# Side-chain recognition between a minibinder and precorrin-6x reductase

A glutamine in a loop of the target met the starting binder in three ways at once: through a backbone-to-backbone hydrogen bond, a further hydrogen bond and close packing. The target was precorrin-6x reductase from Gammaproteobacteria, and the binder was a 67-residue protein with three helices and a tail. Every structure described here, and every gain, loss or tie, was estimated by computation rather than measured.

Target sequence: MSILVLGGTADGRHLSQQLYHQGINVIYSVAGLVRIPDLDCEVISGGFSQRGGLVHFIQQRHITAIIDVTHPYAQTMSNTAVDAAKACHIPCWRFHRLPWEPQTTDQWQECQTFAEAIPLLQTKHSVFLSAGQLSQEQINQLLLNIRKTQQQRQWLRTAVKPNVKLPKTMQWIKAIGPFSYDNELQLLKQYRVDIIVSKNSGGEATIAKLQAARALSIPVIMLQRPELKHADKTFHSLTECEKQLIATFKPQ

Starting binder: SDDEEELRERAEELAKEFAKRNGITLPESQEILLETFLTAIPEQGEEVVKEQLYEEFGSDGVWDKFR

Backbone model:
């Protein structure tokens, strides 16, 4: 009888290790890489379709609860976890770190999708795109909505080279965090950025761009986290999540 | 050194797996992914680097293949 932790995050790995050391049977699942040398519990990768699907896996392995500790933008996996848990009559609990909240001097505008952000970029001169990879369709839609008289530049920051054709107005900035406040401040000044497009990660590794934007009075389009199907319990404190799981699932 | 060779072997494994799962087929992009792991892991640790890359590609897209 085991708890299935859906991870791929540092929080998921930490939680799984702590639960294991409390005597709870844990299976830690990642979509990505197989080996995590610091975990003492069972680790699986490669998804659930090659294992007969998530419902079959729950039944086969006698899973008694799913703990969703995936990234807040993993809508499909989080929703699949809720559906599978419901079908198997087991609880689905979730931990996501809190989203960033604006301060009084911030100039955020919230959008649900990149498409909703595009009209807000129409008259801007220097757009900092710090929200991950863009599809060719998203880039094409952005370009179609720029006024011809607007000599707009776009700065697309990703760690990996985009697998799409970038227009002459768009420059790729190769970078991976953590990003320091001073470096973000310098980047925004150097490129004379007048708007930022960002995801609401909630993490400390990437918050510095928002702190720099505040200091320079640069507006931010914040792409909201997707709506998720409700888990049976949702935590925003990893310590509280761990405490409740131990109290509920520890043998004795 | 032995540590540098271990890091390179691990980074190659990570880059190959990440490229496969995210459809990164261009040789230049695969080399940049490897370079990213090689340069960022010593400063931040493997787990932090992976988390940032999953966020960049949208972890939802990776999980779509594993439903």
């Amino acid at each position: 009888m085991s708890i299935l932790v859906l991870g791929g995050t540092a929080d998921g790995r930490h939680l799984s290790q702590q639960l294991y050391h409390q005597g709870i049977n844990v299976i830690y699942s990642v979509a990505g890489l197989v080996r995590i040398p610091d975990l003492d519990c069972e680790v699986i990768s490669g998804g659930f379709s090659q294992r007969g699907g998530l419902v079959h896996f729950i039944q086969q392995r006698h899973i008694t609860a799913i703990i969703d500790v995936t990234h807040p933008y993993a809508q499909t996996m989080s929703n699949t976890a809720v559906d599978a848990a419901k079908a198997c009559h087991i609880p689905c609990w979730r931990f996501h770190r809190l989203p960033w909240e604006p301060q009084t001097t911030d100039q955020w505008q919230e959008c649900q999708t990149f498409a909703e952000a595009i009209p807000l970029l129409q008259t801007k001169h220097s757009v900092f795109l710090s929200a991950g990879q863009l599809s060719q369709e998203q880039i094409n839609q952005l370009l179609l909505n720029i006024r011809k008289t607007q000599q707009q530049r776009q700065w697309l920051r990703t760690a990996v080279k985009p697998n799409v054709k970038l227009p002459k107005t768009m420059q790729w900035i190769k970078a991976i965090g953590p990003f320091s406040y001073d470096n973000e401040l310098q980047l925004l000044k150097q490129y004379r950025v007048d708007i930022i497009v960002s995801k609401n990660s909630g993490g400390e590794a990437t918050i510095a761009k928002l702190q720099a934007a505040r200091a320079l009075s640069i507006p931010v389009i914040m792409l909201q986290r997707p709506e998720l199907k409700h888990a049976d319990k949702t935590f925003h404190s990893l310590t509280e999540c761990e405490k409740q799981l131990i109290a509920t699932f520890k043998p004795q | 050194s032995d540590d540098e060779e271990e890091l390179r072997e691990r980074a190659e494994e990570l880059a190959k797996e990440f490229a496969k799962r995210n459809g990164i087929t261009l040789p230049e992009s695969q080399e940049i992914l490897l370079e990213t792991f090689l340069t960022a892991i010593p400063e931040q640790g493997e787990e932090v680097v992976k988390e940032q890359l999953y966020e960049e590609f949208g972890s939802d897209g990776v999980w779509d293949k594993f439903r």

Each mutant was made from the best design so far, the incumbent, and compared with it. All swaps were in the binder.

## Mutant 1

Two swaps fell in the second helix: leucine 33 to phenylalanine and glutamine 44 to methionine. The leucine had only grazed target Val160, while Gln44 hydrogen-bonded to the backbone of target Gly177 and rested against Pro178.

The mutant came out behind in the prediction, with no reliable bound structure. Methionine lacks glutamine's amide, so a lost hydrogen bond was a plausible cause, although the bulkier Phe33 may have contributed.

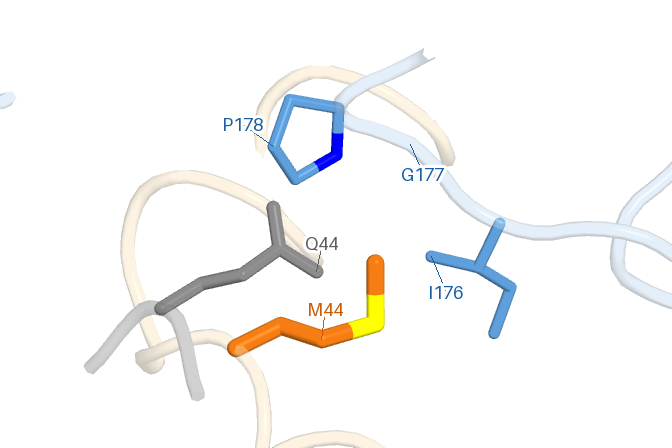
Glutamine 44 to methionine, with the old side chain gray, the new one orange, and target Ile176, Gly177 and Pro178 blue. Here and below, any dashes link polar atoms that lie close in one sampled model; the discussion ignores those that don't recur across predictions.

## Mutant 2

Glutamate 56 to threonine, in the third helix, was paired with tryptophan 63 to valine in the tail. Glu56 was the partner of the target's loop glutamine, Gln133, and also hydrogen-bonded to the backbone of Ala159 and Val160. Trp63 lay against target Val30, Ala31, Thr70 and Met77.

The calculation strongly disfavored the pair and could not place the binder with confidence. Both replacements were smaller, so threonine probably fell short of the target backbone while valine left much of a largely nonpolar patch uncovered.

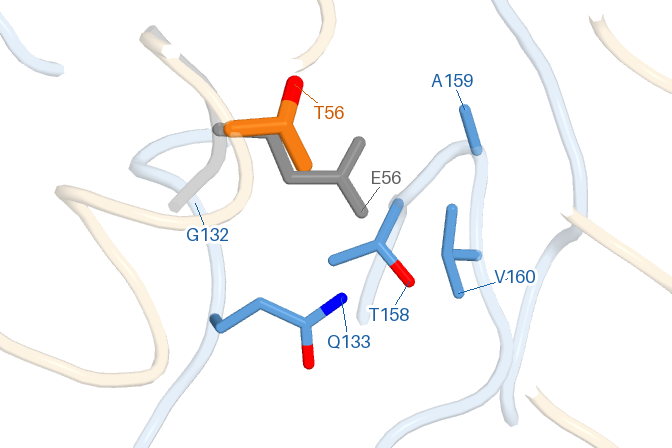
Glutamate 56 to threonine, overlaid on the earlier pose beside target Gln133, Ala159 and Val160.

## Mutant 3

This mutant changed phenylalanine 57 to isoleucine and phenylalanine 66 to lysine. Phe57, ending the third helix, had touched target Gln133 and Val160; Phe66, in the tail, had covered target Ala31.

By the model, the mutant was less likely to bind, and its contacts were uncertain. Losing either flat aromatic face could have loosened the packing, and lysine also brought a charge to a nonpolar contact.

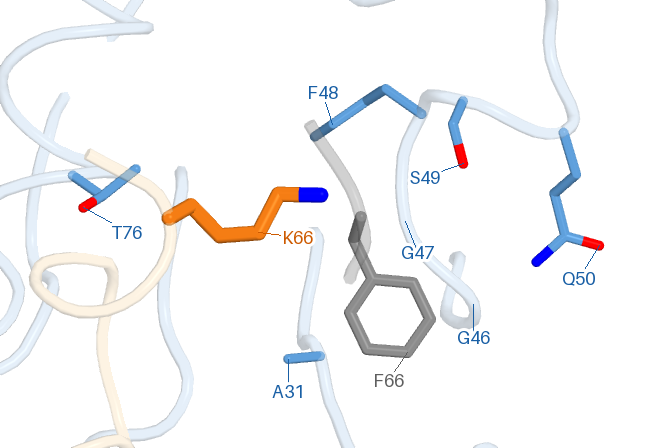
Phenylalanine 66 to lysine, set on the earlier pose near target Ala31, Gly47 and Phe48.

## Mutant 4

Serine 29 to alanine accompanied aspartate 60 to phenylalanine. From the second helix, Ser29 had brushed target Val160 and Lys161. In the tail, Asp60 had leaned on target Thr76 and hydrogen-bonded to it.

The predicted effect was negative, and no dependable pose emerged. A large ring may have fitted poorly beside Thr76, but the removal of the serine hydroxyl could also have mattered.

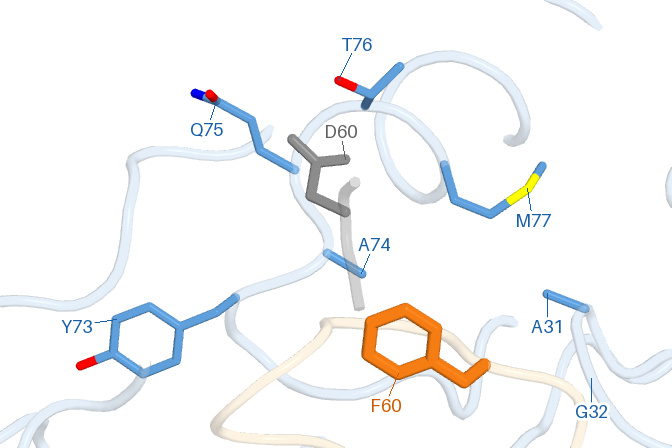
Aspartate 60 to phenylalanine, superimposed on the earlier pose with target Ala74, Thr76 and Met77.

## Mutant 5

The swaps were glutamate 55 to histidine and arginine 67 to serine. Glu55, in the third helix, had packed against target His71 and hydrogen-bonded to Ser201, with its backbone bonded to Lys199. The terminal Arg67 had touched target Thr76 and shared a backbone hydrogen bond with Ser49.

Together they were predicted to diminish binding sharply, leaving no trustworthy complex to inspect. Histidine perhaps could not reproduce the reach and charge of glutamate in this polar site, and serine offered less packing surface than arginine.

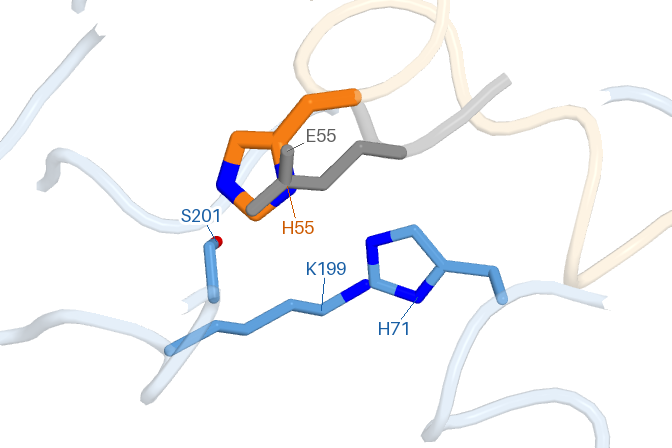
Glutamate 55 to histidine among target His71, Lys199 and Ser201.

## Mutant 6

Glutamate 47 to aspartate and glutamine 52 to histidine both lay in the third helix. Glu47 had formed a salt bridge with target Arg13. Gln52 had lain along target Ile176 and Gly177, hydrogen-bonding to the glycine's backbone.

This combination was disfavored by the calculation, and its placement was unresolved. Aspartate keeps the charge and histidine can still donate a hydrogen bond, so the likely difficulty was one of distance and direction.

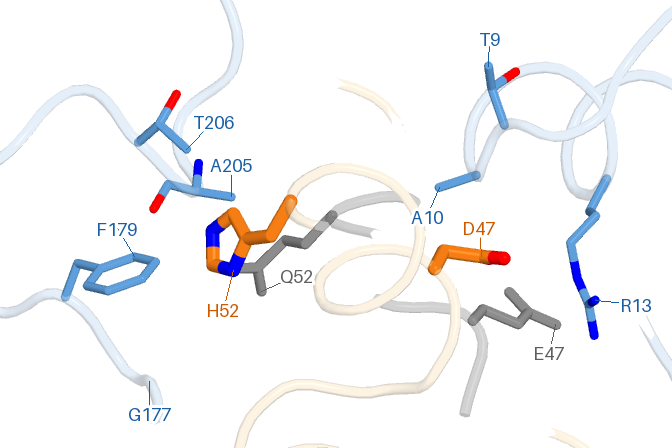
Glutamine 52 to histidine and glutamate 47 to aspartate, with target Arg13, Gly177 and Phe179.

## Mutant 7

Glutamate 56 to tyrosine came with lysine 65 to threonine. Glu56 had linked target Gln133 to the loop bearing Ala159 and Val160, whereas Lys65, in the tail, had no lasting contact.

The mutant fell far behind in the prediction and had no credible pose. Suspicion rested mainly on position 56, where a bulky phenol could hardly replace a carboxylate accepting several hydrogen bonds.

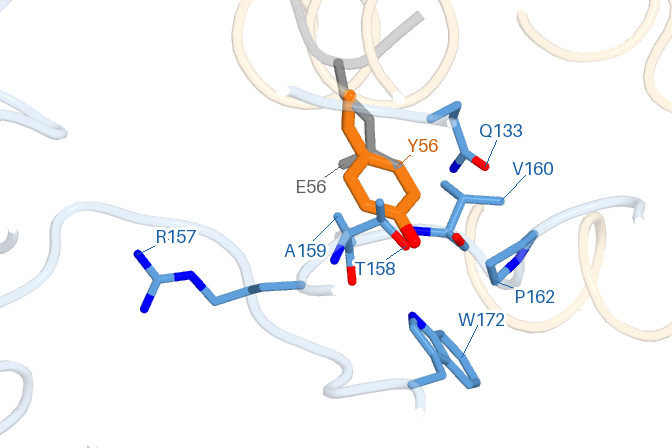
Glutamate 56 to tyrosine, laid over the earlier pose by target Gln133, Thr158, Ala159 and Val160.

## Mutant 8

Both swaps lay beyond the third helix: glycine 58 to aspartate and phenylalanine 66 to methionine. Gly58 had made only glancing contact with target Lys199, and Phe66 had rested on target Ala31.

The modelled effect was strongly negative. No firm pose was found, and the sparse original contacts did not explain so large a loss. Glycine may have allowed a turn that positioned the tail, or the ring at 66 may have been needed.

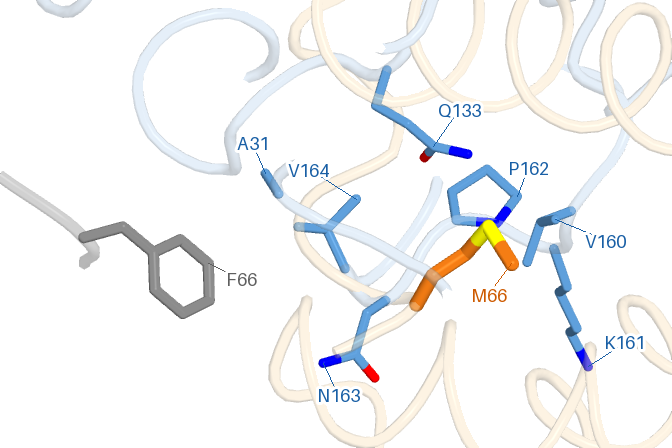
Phenylalanine 66 to methionine, overlaid on the earlier pose with target Ala31, Gln133 and Val160 through Val164.

## Mutant 9

Two acids became aromatic: glutamate 55 to phenylalanine and aspartate 60 to phenylalanine. Glu55 had engaged target His71, Lys199 and Ser201, and Asp60 had bonded to target Thr76.

The model judged binding much less likely and settled on no clear arrangement. Mutant 4 had also carried Phe60 but lost less, which suggested that a nonpolar ring was particularly ill suited to the polar surroundings of position 55.

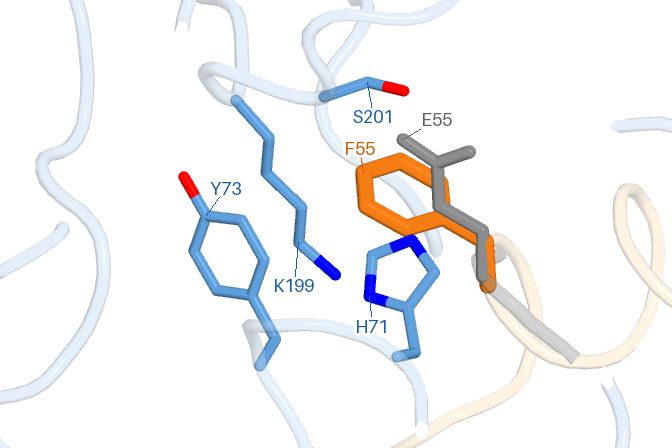
Glutamate 55 to phenylalanine, placed on the earlier pose amid target His71, Tyr73, Lys199 and Ser201.

## Mutant 10

Glutamate 47 to aspartate was now combined with glutamate 56 to threonine. These shortened the binder's partners for target Arg13 and Gln133, respectively.

A large drop in binding was predicted, with no reliable new contacts. Because mutant 6 shared Asp47 and suffered less, Thr56 was the likelier main cause, consistent with a need for glutamate's length and charge.

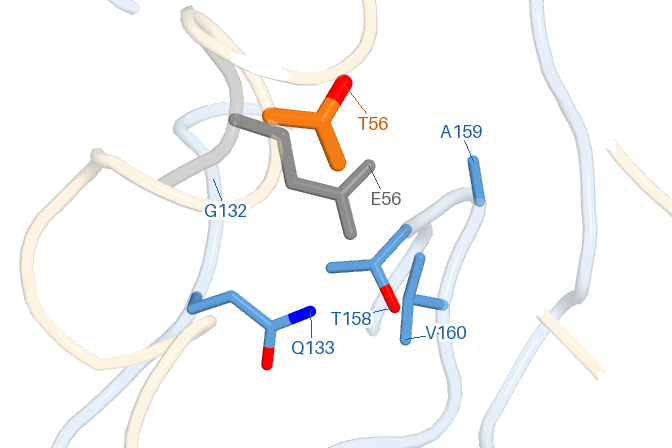
Glutamate 56 to threonine, shown on the earlier pose against target Gly132, Gln133 and Thr158 through Val160.

## Mutant 11

Neighbors in the third helix changed together, glutamate 51 to methionine and glutamine 52 to methionine. Glu51 had made a salt bridge with target Arg97, and Gln52 a hydrogen bond to the backbone of target Gly177.

The calculation heavily disfavored this mutant and left its position in doubt. Methionine roughly preserves the length of both residues, so the loss pointed to their polar ends, without distinguishing between them.

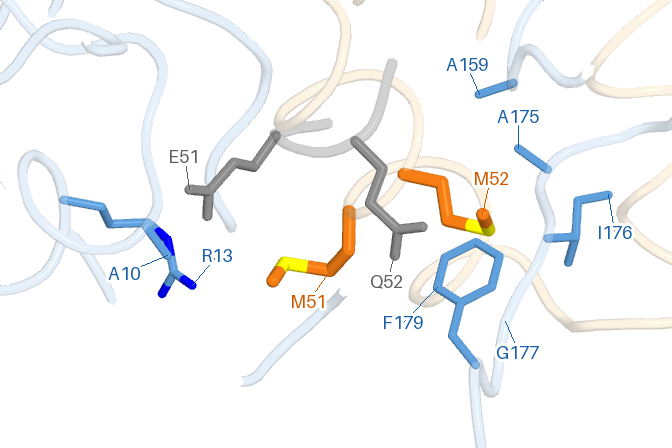
Glutamine 52 to methionine and glutamate 51 to methionine, near target Ala10, Arg13, Ile176 and Gly177.

## Mutant 12

Lysine 50 to leucine was joined by valine 62 to glycine. Lys50, in the third helix, had packed against target Leu33 while lying near the like charge of target Arg13. Val62, in the tail, had skimmed target Ala31.

The mutant came out far ahead in the prediction and became the incumbent, carrying both swaps forward. Leu50 packed against target Val34, while Gly62 still only skimmed Ala31. Binder Arg21 and Tyr54 gained contact with target Leu33, and binder Glu46 bonded to the backbone of target Arg35, although Glu55 lost its packing against target His71.

Leucine probably relieved the repulsion and suited the nonpolar Leu33 and Val34 of the target. Added flexibility from glycine could also have helped.

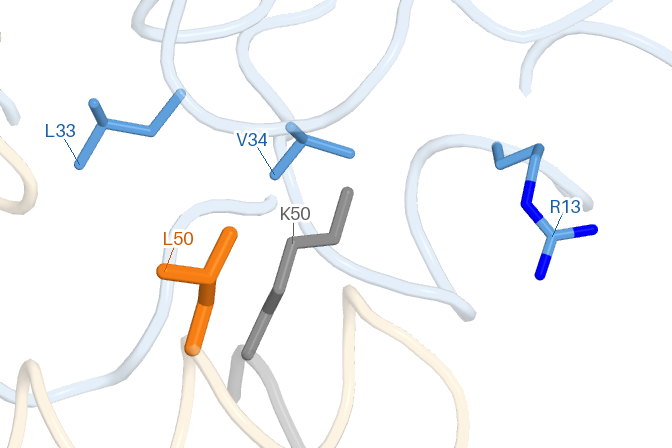
Lysine 50 to leucine beside target Arg13, Leu33 and Val34.

## Mutant 13

The next swaps were glutamate 46 to glutamine and aspartate 60 to threonine. In the incumbent, Glu46 reached from the third helix to the backbone of target Arg35, and Asp60 lay against target Ala74 and Thr76.

The pair was predicted to boost binding, and this mutant became the incumbent. In a shifted pose, Gln46 hydrogen-bonded to the backbone of target Gly32 and Val34, while Thr60 scarcely reached target Lys199. In the first helix, Arg10 left the like-charged target Arg35 for Val34, Leu14 gained target Ala31 and Gly32, and Glu17 lost target Leu33.

An amide can donate hydrogen bonds as well as accept them, which may have encouraged the shift. Removing the charge at position 60 was another possible cause.

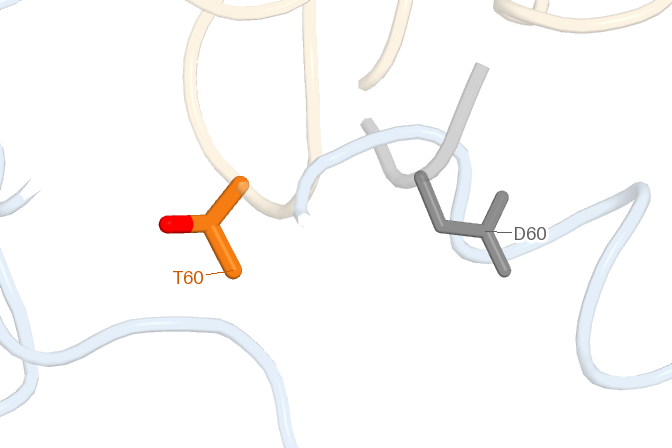
Aspartate 60 to threonine, with the old binder laid onto the new pose and no target residue near enough to draw.

## Mutant 14

Isoleucine 32 to serine was coupled with glutamine 46 to glutamate, a return to the starting residue. Ile32, in the second helix, had packed against target Lys161 and Asn163; Gln46 had bonded to the target backbone at Gly32 and Val34.

The calculation favored the mutant, which took over as incumbent. The pose moved again. Ser32 stayed against target Lys161 and hydrogen-bonded to its backbone and to Lys174, while Glu46 merely grazed target Arg35. Binder Phe18 and Arg21 gained target Leu33, and Gly23 bonded to target Asn163, as Leu14 and Glu17 lost packing around target Ala31.

A small hydroxyl seemed to suit this polar edge, though the swaps were not separated. Gln46 evidently was not required in the new arrangement.

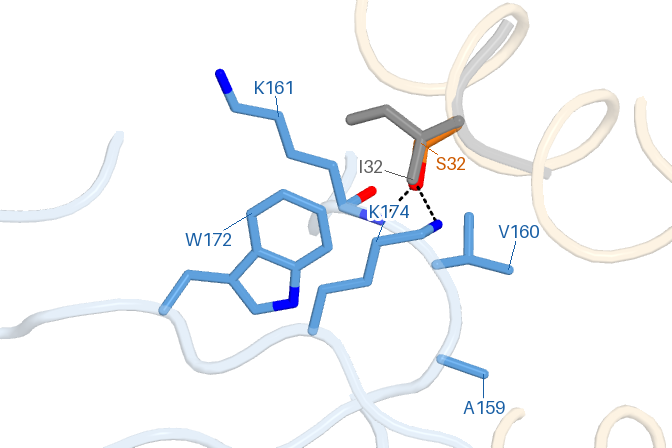
Isoleucine 32 to serine, with the old binder laid onto the new pose near target Lys161, Trp172 and Lys174.

## Mutant 15

Arginine 21 to tyrosine, in the first helix, was tried with aspartate 64 to leucine in the tail. Arg21 had rested on target Leu33, and Asp64 on target Thr76.

Predicted binding was essentially unchanged, so the incumbent stayed. Tyr21 packed against target Gly32 and Gly46, but Leu64 found no steady partner. Binder Glu35 gained contact with target Lys174, while Phe66 lost target Gly47. These peripheral gains and losses may have cancelled.

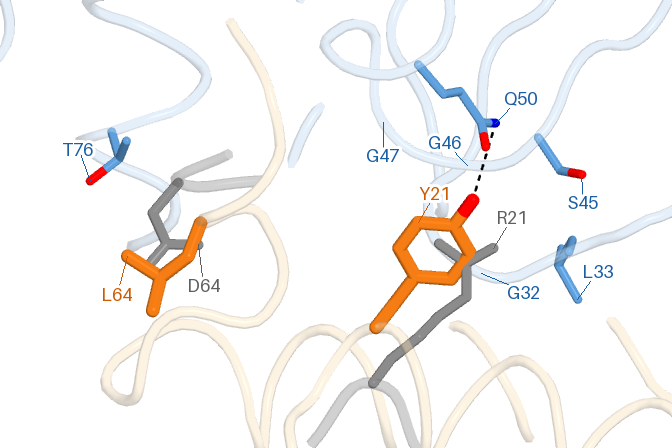
Arginine 21 to tyrosine and aspartate 64 to leucine, with target Gly32, Leu33, Gly46 and Thr76.

## Mutant 16

This mutant combined glutamate 47 to lysine with glutamate 56 to histidine. Glu47 had retained its salt bridge to target Arg13, and Glu56 its hydrogen bonds to target Gln133, Ala159 and Val160.

By the model, it was far less likely to bind, and no convincing pose was obtained. Lysine presumably turned attraction to Arg13 into repulsion, while histidine, like threonine and tyrosine, lacked the carboxylate used at position 56.

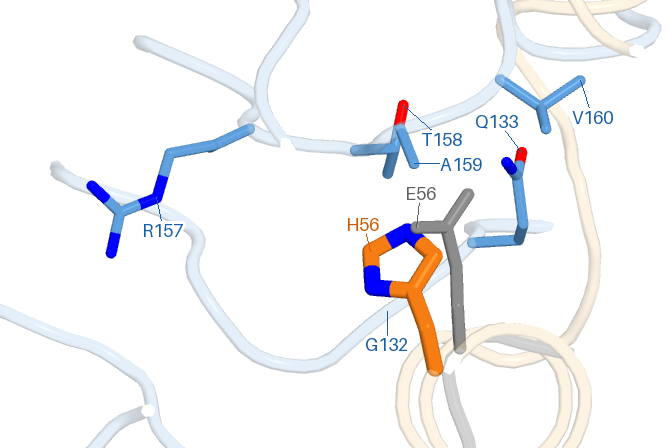
Glutamate 56 to histidine, superimposed on the earlier pose beside target Gln133, Thr158, Ala159 and Val160.

## Mutant 17

Leucine 26 to isoleucine accompanied glutamate 51 to leucine. Leu26, in the loop between the first two helices, had packed against target Asn163 and Val164, with its backbone bonded to Asn163. Glu51 had touched target Thr9, bonded to the backbone of Ala10 and paired with Arg97.

The predicted effect was large and negative, with the bound geometry undetermined. As in mutant 11, a nonpolar residue at 51 could not keep the salt bridge, a likely cost. Altered branching at 26 may have added to it.

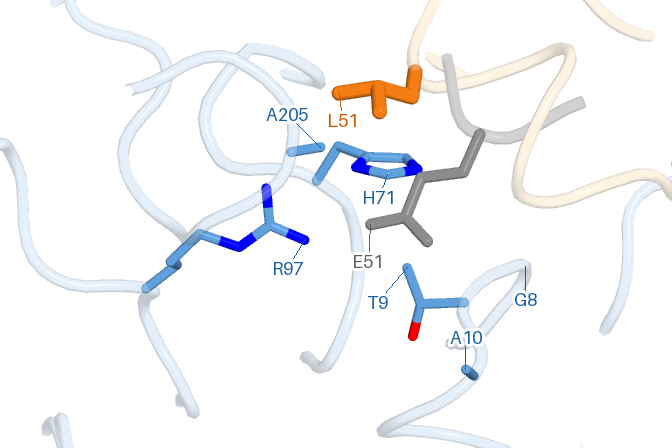
Glutamate 51 to leucine among target Thr9, Ala10, His71 and Arg97.

## The resulting design and the target's preferences

Mutant 14 was the best design overall, far ahead of the start in the prediction and with a confidently modelled interface. It retained isoleucine 32 to serine, lysine 50 to leucine, aspartate 60 to threonine and valine 62 to glycine.

Final binder: SDDEEELRERAEELAKEFAKRNGITLPESQESLLETFLTAIPEQGEEVVLEQLYEEFGSTGGWDKFR

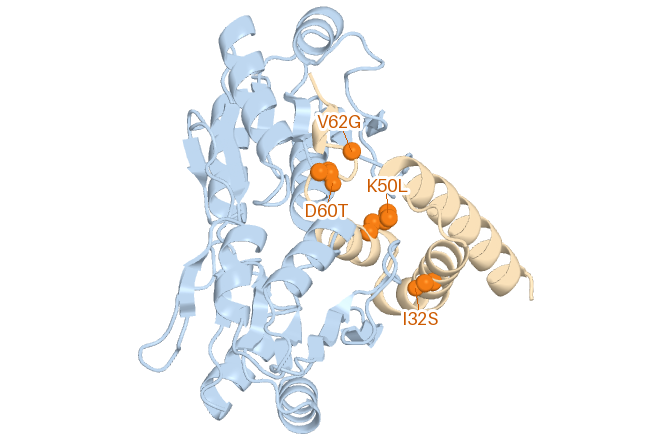
The final complex, with the target pale blue, the binder pale orange and the side chains that differ from the start as orange spheres.

Because swaps came in pairs, preferences at single positions remained inferences. The predictions favored an acidic third helix, with Glu47 facing target Arg13, Glu51 and Glu55 facing target Arg97, and Glu56 linking target Gln133 to the backbone of Ala159 and Val160. They also favored keeping glutamines at 44 and 52 for the backbone of target Gly177.

Around this polar center, the calculations preferred leucine at 50 beside target Leu33 and a small hydroxyl at 32 between target Lys161 and Lys174. Aromatic residues were favored at 57, against target Val160, and at 63 and 66, around target Ala31, with small residues at 60 and 62 and glycine kept at 58. The changes to avoid, by the model, were placing positive charge near target Arg13, shortening or replacing those four glutamates, putting a large ring at 60, and removing the aromatic rings that lay against the target.